The target is a NIPSNAP protein from Bradyrhizobium.

Target sequence: MAIVQFTRFKSDKPEEMIKTAKQAKAIFEKHGAEFLRLSRFHTGMWAGEFLISTRYSSWEVYGKVQEALAKDEAFTKLYANTATFAELKGRNIAVGIDL

Starting nanobody, numbered sequentially along its chain: EVQLVESGGGLVQPGGSLRLSCAASGRTDSIGVMAWYRQAPGKGRELVAGIVQGKYTNYADSVKGRFTISRDNAKNTLYLQMNSLRPEDTAVYYCAAILKRNLGGFGPGLLNVDYWGQGTLVTVSS

A model of the two together, with the target as the first chain:
């Protein structure tokens, strides 16, 4: 049962968002996330905002990745730097439904 | 849980200095980030400075070189030394804490703050 976390950001610095997402992708996937992707909303009430999507194969994997990130020095530094140019607008977890 | 109590706000002239304190109590070992936010009249809260995992500091561009964030681990107290104060620094200053378990959600910002203090007013006027 797949777990996907969606995190929306507002930022007027798209190049910094891309650099951050590249670094975050390497760190999240190293610890067991299936992927990290960066998108930008094209339409709707969130048009122009950034979306980071992270996917996990199970709740157990999600929990292990969260614990590992909290101890990861590179992630801690990345987190501190991101706060200076990006504003969290929302975060949601979706649970996959098998079809 | 975690409780945060700010102190040290007040009235100060432009160019002056002020030191804010935030005493943390409760399950302080669960805190991953401590930070100062501020809210000027008619504006939203904005990050002023933070310490992530007791190690990496960050600052808003508007306060770099003038403000210094620090933490006394023995006292579980966060400090903000504010030098060269300007009228635009006038705001209510809030201490904020983010739990370690919530850092891996990758989303610094107001919505990620787990605990807030009550706020302390800083007024900079000539």
């Amino acid at each position: 049962m797949a777990i996907v976390q969606f995190t929306r950001f507002k930022s007027d610095k798209p190049e910094e968002m891309i650099k951050t997402a590249k670094q975050a992708k390497a760190i999240f996937e190293k610890h067991g996330a299936e992927f990290l992707r960066l998108s930008r909303f094209h339409t709707g009430m969130w048009a122009g905002e950034f979306l980071i999507s992270t996917r996990y194969s199970s709740w157990e994997v999600y929990g292990k990745v969260q614990e590992a990130l909290a101890k990861d020095e590179a992630f801690t530094k990345l987190y501190a730097n991101t706060a200076t140019f990006a504003e969290l607008k929302g975060r949601n977890i979706a649970v996959g439904i098998d079809l | 849980e975690v409780q945060l109590v700010e102190s040290g706000g007040g009235l100060v002239q432009p160019g002056g200095s002020l030191r804010l304190s935030c005493a943390a109590s409760g399950r302080t070992d669960s805190i991953g980030v401590m930070a100062w936010y501020r809210q000027a009249p008619g504006k939203g809260r904005e990050l002023v400075a933070g310490i992530v995992q007791g190690k990496y500091t960050n600052y808003a561009d508007s306060v770099k070189g003038r403000f210094t964030i620090s933490r006394d681990n023995a006292k579980n107290t966060l400090y903000l030394q504010m030098n060269s104060l300007r009228p635009e620094d006038t705001a209510v200053y809030y201490c904020a804490a983010i739990l370690k378990r919530n850092l891996g959600g990758f989303g610094p910002g107001l919505l990620n703050v787990d605990y807030w203090g009550q706020g302390t007013l800083v007024t900079v006027s000539s």

Every structure and binding outcome described here is a computed prediction, not a measurement.

What happens with histidine in place of Lys55, in the nanobody's CDR2?

The candidate is less likely to bind than the starting design, by the model. Lys55 forms a salt bridge with Glu73 on a target helix, whereas the histidine version cannot be placed on the target with confidence. Histidine is shorter and mostly uncharged at neutral pH, so it is probably a poor partner for that glutamate. The starting design remains the incumbent, the best design so far.

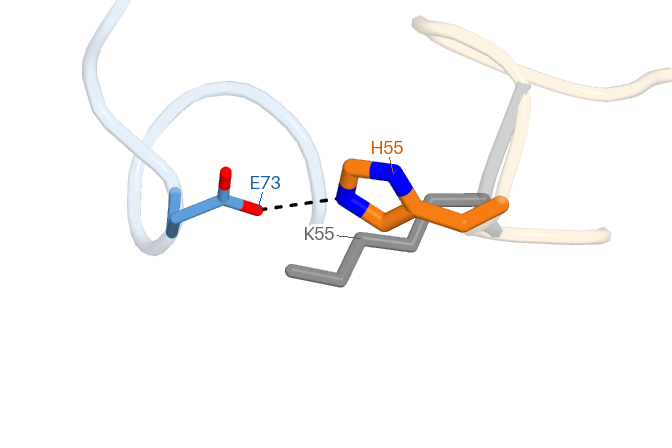
Histidine (orange) in place of the binder's Lys55 (gray), with the target's Glu73 in blue. Only one of the repeated predictions is pictured each time, with dashes for its possible hydrogen bonds; the discussion ignores those that don't recur across predictions.

How does phenylalanine fare in place of Gly104, in the binder's CDR3?

The model finds binding far less likely than for the incumbent. The glycine's backbone hydrogen-bonds to the target's Gln66, and the candidate has no dependable bound structure. A large ring may simply not fit where the loop runs so close to a helix.

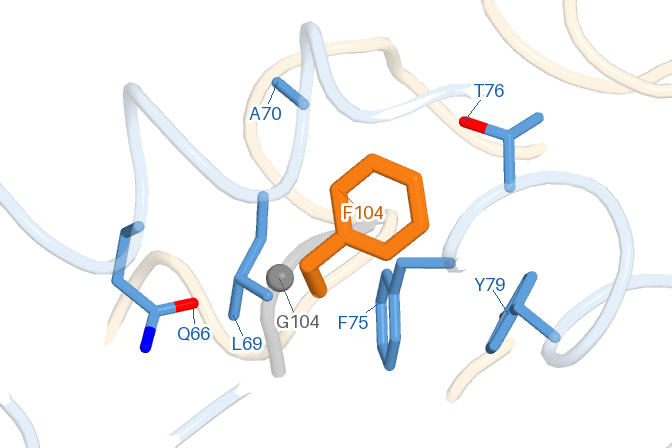
Phenylalanine in place of Gly104, with target residues including Gln66, Leu69, Phe75 and Tyr79.

What about tyrosine in place of Gly109, further along CDR3?

This candidate is also far less likely to bind, by the model. Gly109 only grazes the target's Leu88, yet with tyrosine the binding arrangement becomes uncertain. So slight a contact does not explain the loss; perhaps the loop needs glycine's flexibility to turn here.

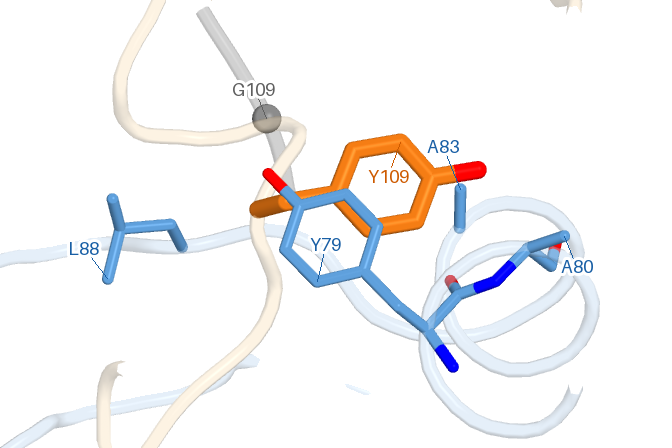
Tyrosine in place of Gly109, laid onto the earlier design's pose beside the target's Tyr79, Ala80, Ala83 and Leu88.

What does alanine do in place of the binder's Gly104?

It makes binding less likely in the model, though the drop is smaller than with phenylalanine. No reliable pose emerges to show whether the backbone hydrogen bond to the target's Gln66 survives. Since even a methyl group costs something, the position seems to need either glycine's small size or its unusual backbone angles.

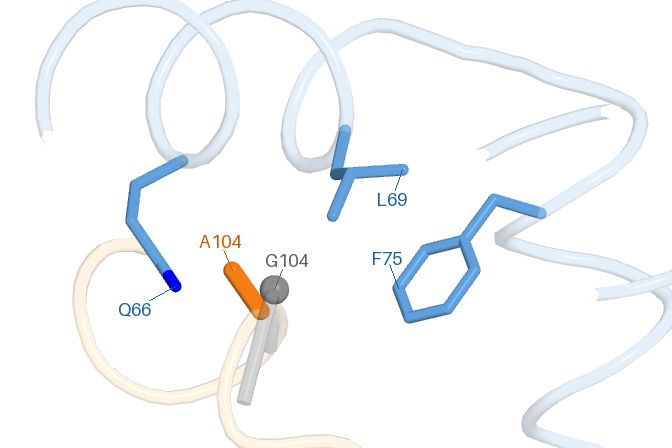
Alanine in place of Gly104, with the target's Gln66, Leu69 and Phe75.

And phenylalanine in place of the neighbouring Gly105?

By the model, the candidate is about as likely to bind as the incumbent. The glycine's backbone hydrogen-bonds to the target's Gln5, Gln66 and Arg91. Phenylalanine gives up the bond to Gln5, keeps the others, and rests against the target's Tyr62, Gln66 and Arg91. There is evidently room for a ring, and the added packing may just offset the lost bond. The swap is not kept.

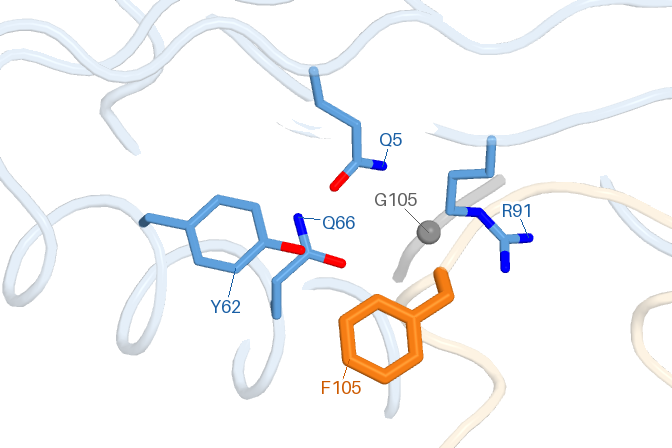
Phenylalanine in place of Gly105, among the target's Gln5, Tyr62, Gln66 and Arg91.

How does the nanobody respond to threonine in place of Lys55?

Its modelled chance of binding falls sharply. Threonine is short and neutral, so it cannot reproduce lysine's salt bridge to the target's Glu73, and the candidate finds no convincing position. Together with the histidine result, this suggests that reach and positive charge matter here.

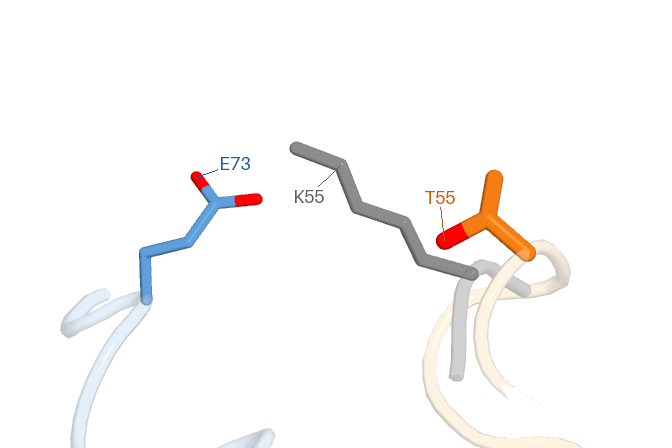
Threonine in place of Lys55, laid onto the earlier design's pose with the target's Glu73.

What comes of glutamate in place of Ile98, near the start of CDR3?

Binding becomes far less likely, by the model. Ile98 only brushes the target's Tyr79, and the candidate's contacts are too uncertain to read. The isoleucine may mainly support the binder's own loop, a role that a charged side chain would fill poorly.

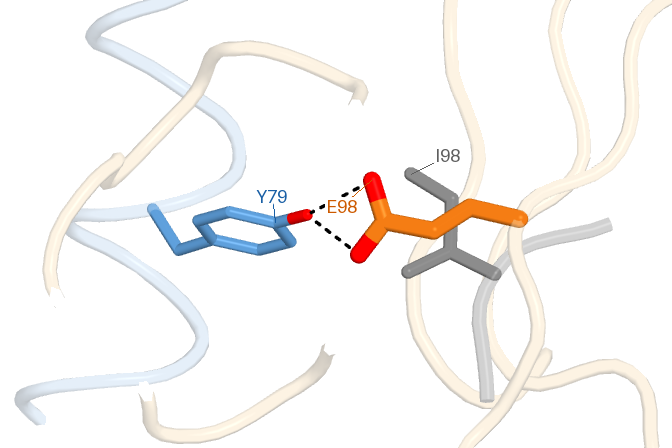
Glutamate in place of Ile98, with the target's Tyr79.

What is the effect of phenylalanine in place of Pro108, in CDR3?

The candidate is more likely to bind, by the model, and becomes the incumbent. Proline lies against the target's Phe9, Tyr79, Thr82 and Ala83 and shares a backbone hydrogen bond with its Leu88. Phenylalanine's contacts narrow to Tyr79 and Ala83, a largely nonpolar stretch of helix that suits an aromatic ring.

The interface also shifts elsewhere. The binder's Asn58, Lys100 and Asn102 gain packing against the target's Ala83, Ala70 and Arg91, respectively. Meanwhile its Gly105 loses backbone bonds to the target's Gln5 and Gln66, and its Phe106 leaves the target's Thr20. The benefit may therefore come from a resettled loop as much as from the ring itself.

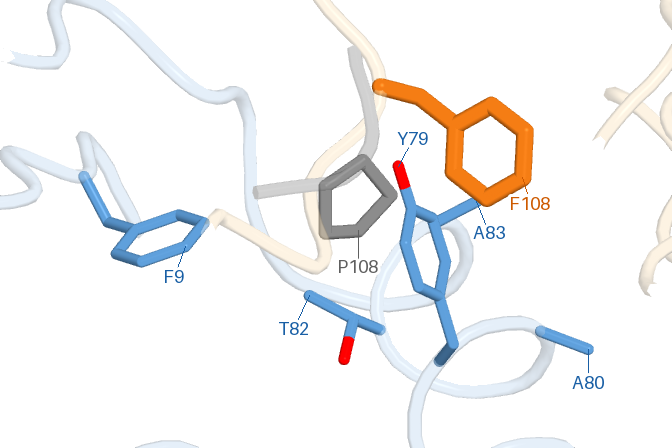
Phenylalanine in place of Pro108, with the target's Phe9, Tyr79, Ala80, Thr82 and Ala83.

With Phe108 carried forward, what follows from proline in place of the binder's Leu103?

The model rates this candidate far less likely to bind. Leucine nestles against the target's Ala70, Phe75 and Tyr79, while the proline version yields no trustworthy complex. Proline reaches less far and restricts the backbone, and either change could pull the loop off this hydrophobic patch.

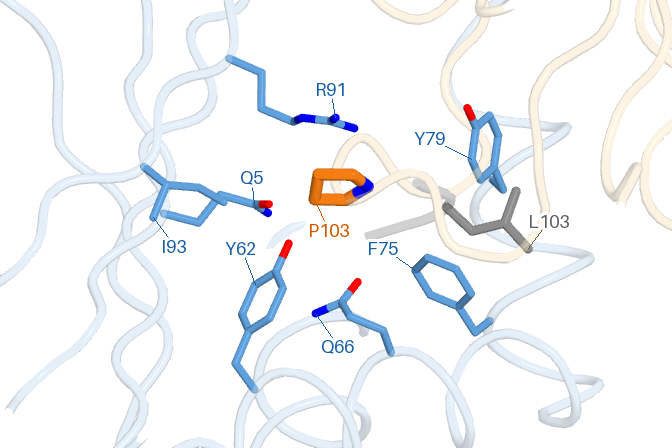
Proline in place of Leu103, laid onto the earlier design's pose, with target residues including Gln66, Phe75 and Tyr79.

How about tyrosine in place of Asn102, also in CDR3?

This swap makes the nanobody far more likely to bind, by the model, and the candidate takes over as incumbent. Asparagine touches the target's Arg91 and hydrogen-bonds to it. Tyrosine drops that bond but lies against both Arg91 and Ile93 on the target's strand. A broad ring can cover arginine's long side chain and a nearby isoleucine together, which plausibly outweighs the polar contact.

Elsewhere, the binder's Arg101 gains a backbone hydrogen bond to the target's Tyr62, and its Phe106 and Leu111 reach the target's Ala24 and Gly90, respectively. A backbone bond from its Gly104 to the target's Gln5 is lost.

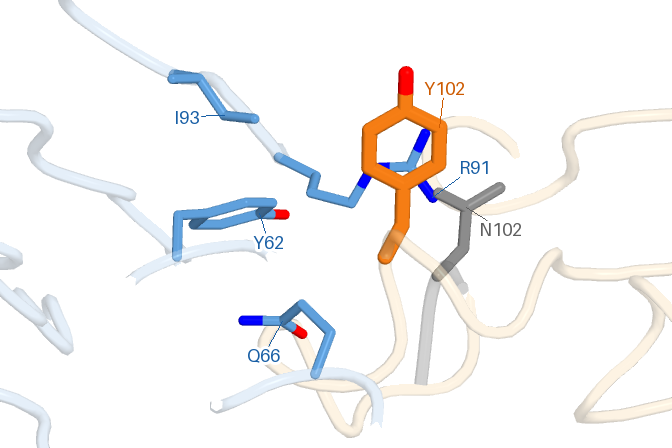
Tyrosine in place of Asn102, with the target's Tyr62, Gln66, Arg91 and Ile93.

In a binder now carrying Tyr102 and Phe108, what does threonine do in place of Val33, in CDR1?

It leaves the candidate far less likely to bind, according to the model. Valine sits against the target's Tyr79, and with threonine no pose is well supported. The two side chains have nearly the same shape, so the likely problem is a polar hydroxyl where a methyl group was.

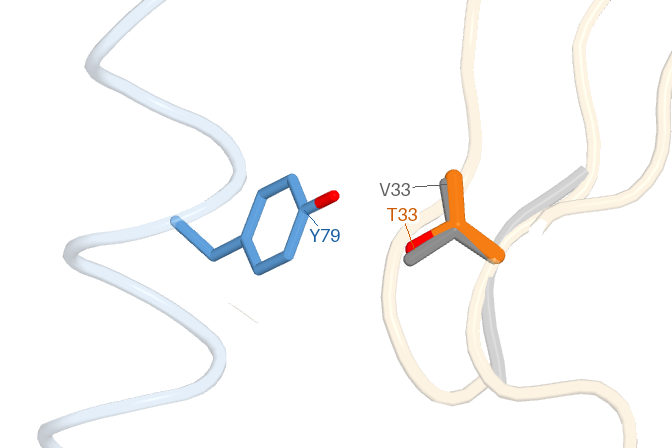
Threonine in place of Val33, laid onto the earlier design's pose with the target's Tyr79.

What if proline returns in place of the binder's Phe108?

By the model, binding is far less likely. In the incumbent, Phe108 presses on the target's Tyr79 and Ala83 and now also pairs its backbone with that of the target's Leu88. The reverted candidate cannot be positioned reliably, which suggests that the binder's Tyr102 helps only with support from Phe108.

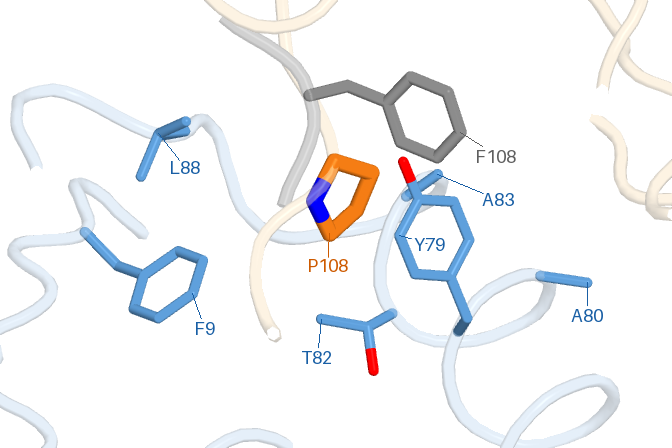
Proline in place of Phe108, with target residues including Phe9, Tyr79, Ala83 and Leu88.

Where does tyrosine in place of Lys55 leave the nanobody?

It is far less likely to bind than the incumbent, by the model. The lysine still pairs with the target's Glu73, and the tyrosine version has no clear binding mode. Tyrosine offers length and a hydroxyl but no positive charge, so charge looks like what all three replacements are missing.

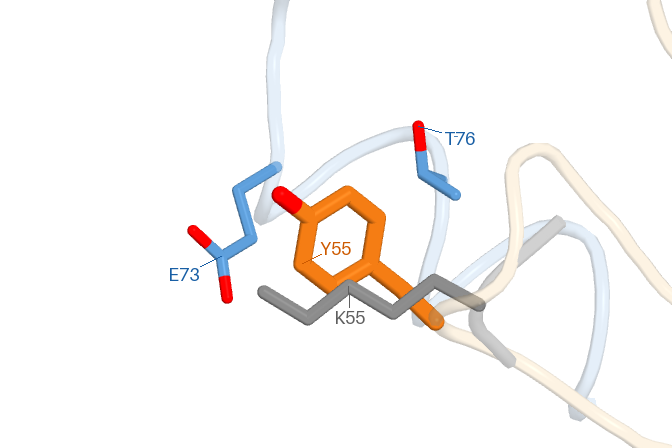
Tyrosine in place of Lys55, laid onto the earlier design's pose with the target's Glu73 and Thr76.

How does tyrosine perform in place of the binder's Leu103?

The predicted likelihood of binding drops steeply. Leucine's packing against the target's Ala70 and Tyr79 gives way to just a backbone hydrogen bond with its Gln66. The binder's Arg101 and Asn112 also lose backbone bonds to the target's Tyr62 and Arg91, and its Leu111 parts from the target's Gly90. The bigger, more polar side chain seems to miss leucine's niche and displace the loop.

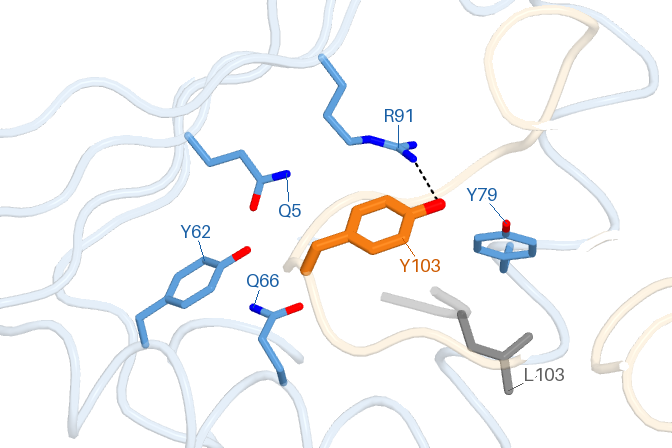
Tyrosine in place of Leu103, with the old binder laid onto the new pose and target residues including Tyr62, Gln66, Tyr79 and Arg91.

What happens with asparagine in place of Tyr56, in CDR2?

The model sees little change in the likelihood of binding, and the incumbent stays. Tyrosine hydrogen-bonds to the target's Glu73 and lies along Glu73, Thr76 and Lys77. Asparagine bonds to Thr76 instead and still touches Thr76 and Lys77, while the binder's Gln53 gains packing against the target's Ala70. This polar part of the helix apparently accepts different hydrogen-bonding partners.

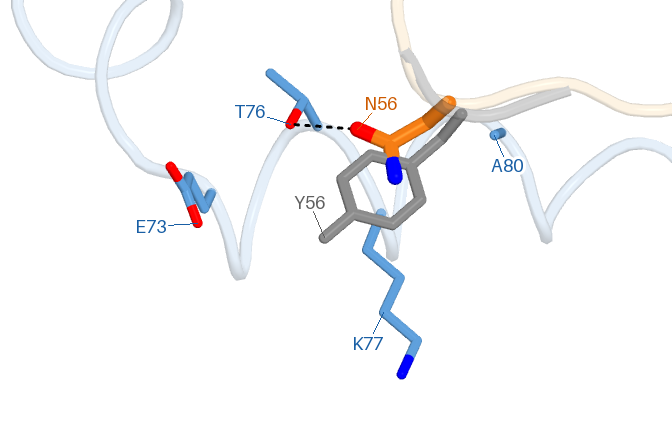
Asparagine in place of Tyr56, with the target's Glu73, Thr76, Lys77 and Ala80.

And threonine in place of Gly107, in CDR3?

That candidate is far less likely to bind, by the model. The glycine's backbone hydrogen-bonds to the target's Tyr79, whereas the threonine version's placement is in doubt. A branched side chain probably crowds the turn between the binder's Phe106 and Phe108.

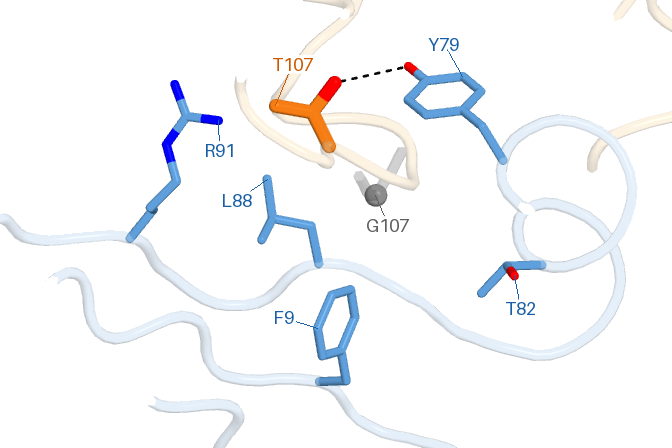
Threonine in place of Gly107, with the target's Phe9, Tyr79, Thr82, Leu88 and Arg91.

What results from threonine in place of the binder's Arg101?

The model judges binding far less likely. Arg101 makes a backbone hydrogen bond to the target's Tyr62, but threonine only skims Tyr62 and the nearby Gln66. Because the lost bond belongs to the backbone, the effect is probably indirect, with threonine favouring a different loop shape.

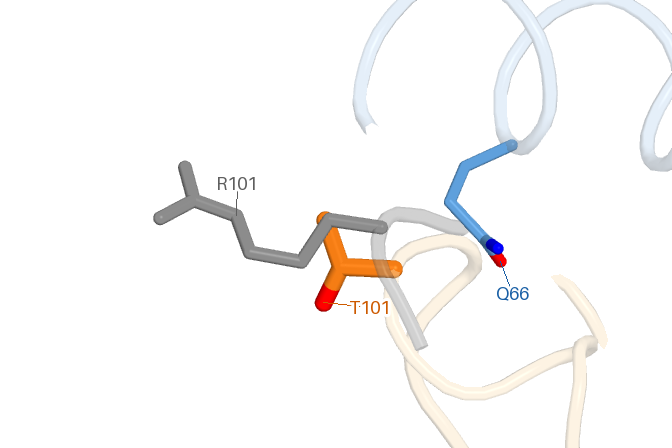
Threonine in place of Arg101, with the target's Gln66.

How does leucine fare in place of the binder's Ile98?

This candidate comes out far less likely to bind in the model. Isoleucine has only glancing contact with the target's Tyr79 and Arg91, and leucine with Tyr79 alone, which explains little.

Elsewhere, the binder's Asn58, Arg101 and Tyr102 lose contacts with the target's Ala83, Tyr62 and Arg91, respectively. Its Phe106 gains contacts with the target's Thr20 and Arg91, and its Leu111 with the target's Lys89. As both glutamate and leucine fare badly, isoleucine's particular shape may be what positions the loop.

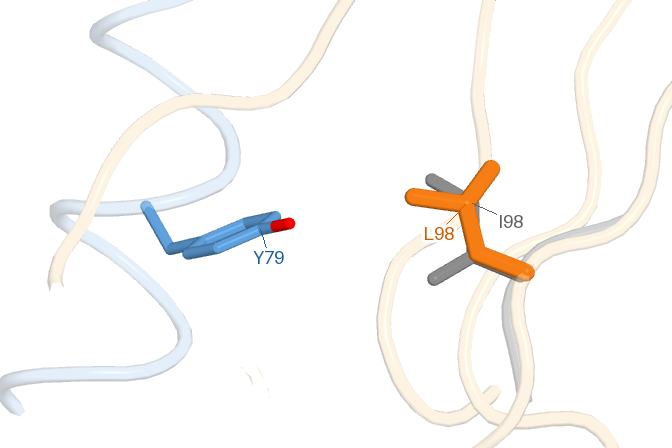
Leucine in place of Ile98, with the old binder laid onto the new pose beside the target's Tyr79.

What does glutamine do in place of Asp114, near the end of CDR3?

It makes binding far less likely, by the model. Aspartate forms a salt bridge with the target's Arg91, which neutral glutamine hardly touches. The binder's Arg101, Tyr102 and Phe106 also lose contacts with the target's Tyr62, Ile93 and Leu78, respectively, although its Gly104 regains a backbone bond to the target's Gln5. The charge pair probably anchors the base of the loop.

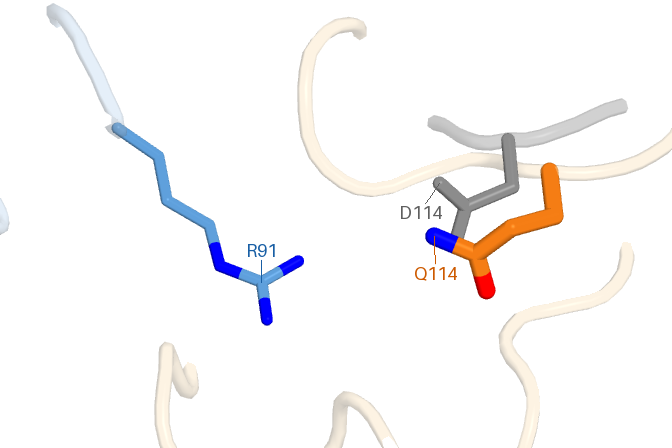
Glutamine in place of Asp114, with the target's Arg91.

Which design comes out best overall?

It is the nanobody with tyrosine in place of Asn102 and phenylalanine in place of Pro108. By the model, it is far more likely to bind than the starting design, and its interface is predicted with confidence.

Final sequence: EVQLVESGGGLVQPGGSLRLSCAASGRTDSIGVMAWYRQAPGKGRELVAGIVQGKYTNYADSVKGRFTISRDNAKNTLYLQMNSLRPEDTAVYYCAAILKRYLGGFGFGLLNVDYWGQGTLVTVSS

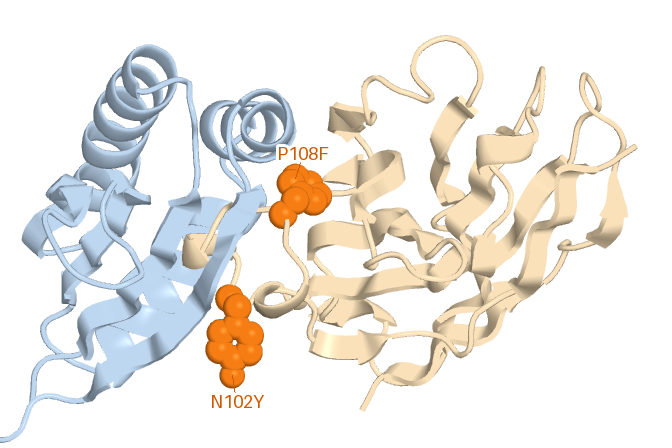
The final complex, with the target in pale blue, the binder in pale orange, and the binder's changed side chains, Tyr102 and Phe108, as orange spheres.

What does this target want from a binder?

The predictions favour a CDR3 that spreads hydrophobic side chains across the target's helices and strands. That means a ring at binder position 102 for the target's Arg91 and Ile93, and another at 108 for its Tyr79 and Ala83. The binder's Val33 and Leu103 add aliphatic packing around that same tyrosine. Its Phe106, never swapped, sits in a pocket that includes the target's Phe9, Phe28, Ile52 and Phe75.

They also favour complementary charges, with the binder's Lys55 facing the target's Glu73 and its Asp114 facing the target's Arg91. There is some latitude at binder positions 56 and 105, which accept asparagine and phenylalanine, respectively. The changes to avoid in the binder are neutralising those charges, making Val33 polar, trading Leu103 for proline or tyrosine, adding side chains at Gly104, Gly107 or Gly109, and disturbing Ile98 or Arg101, which appear to hold the loop in shape.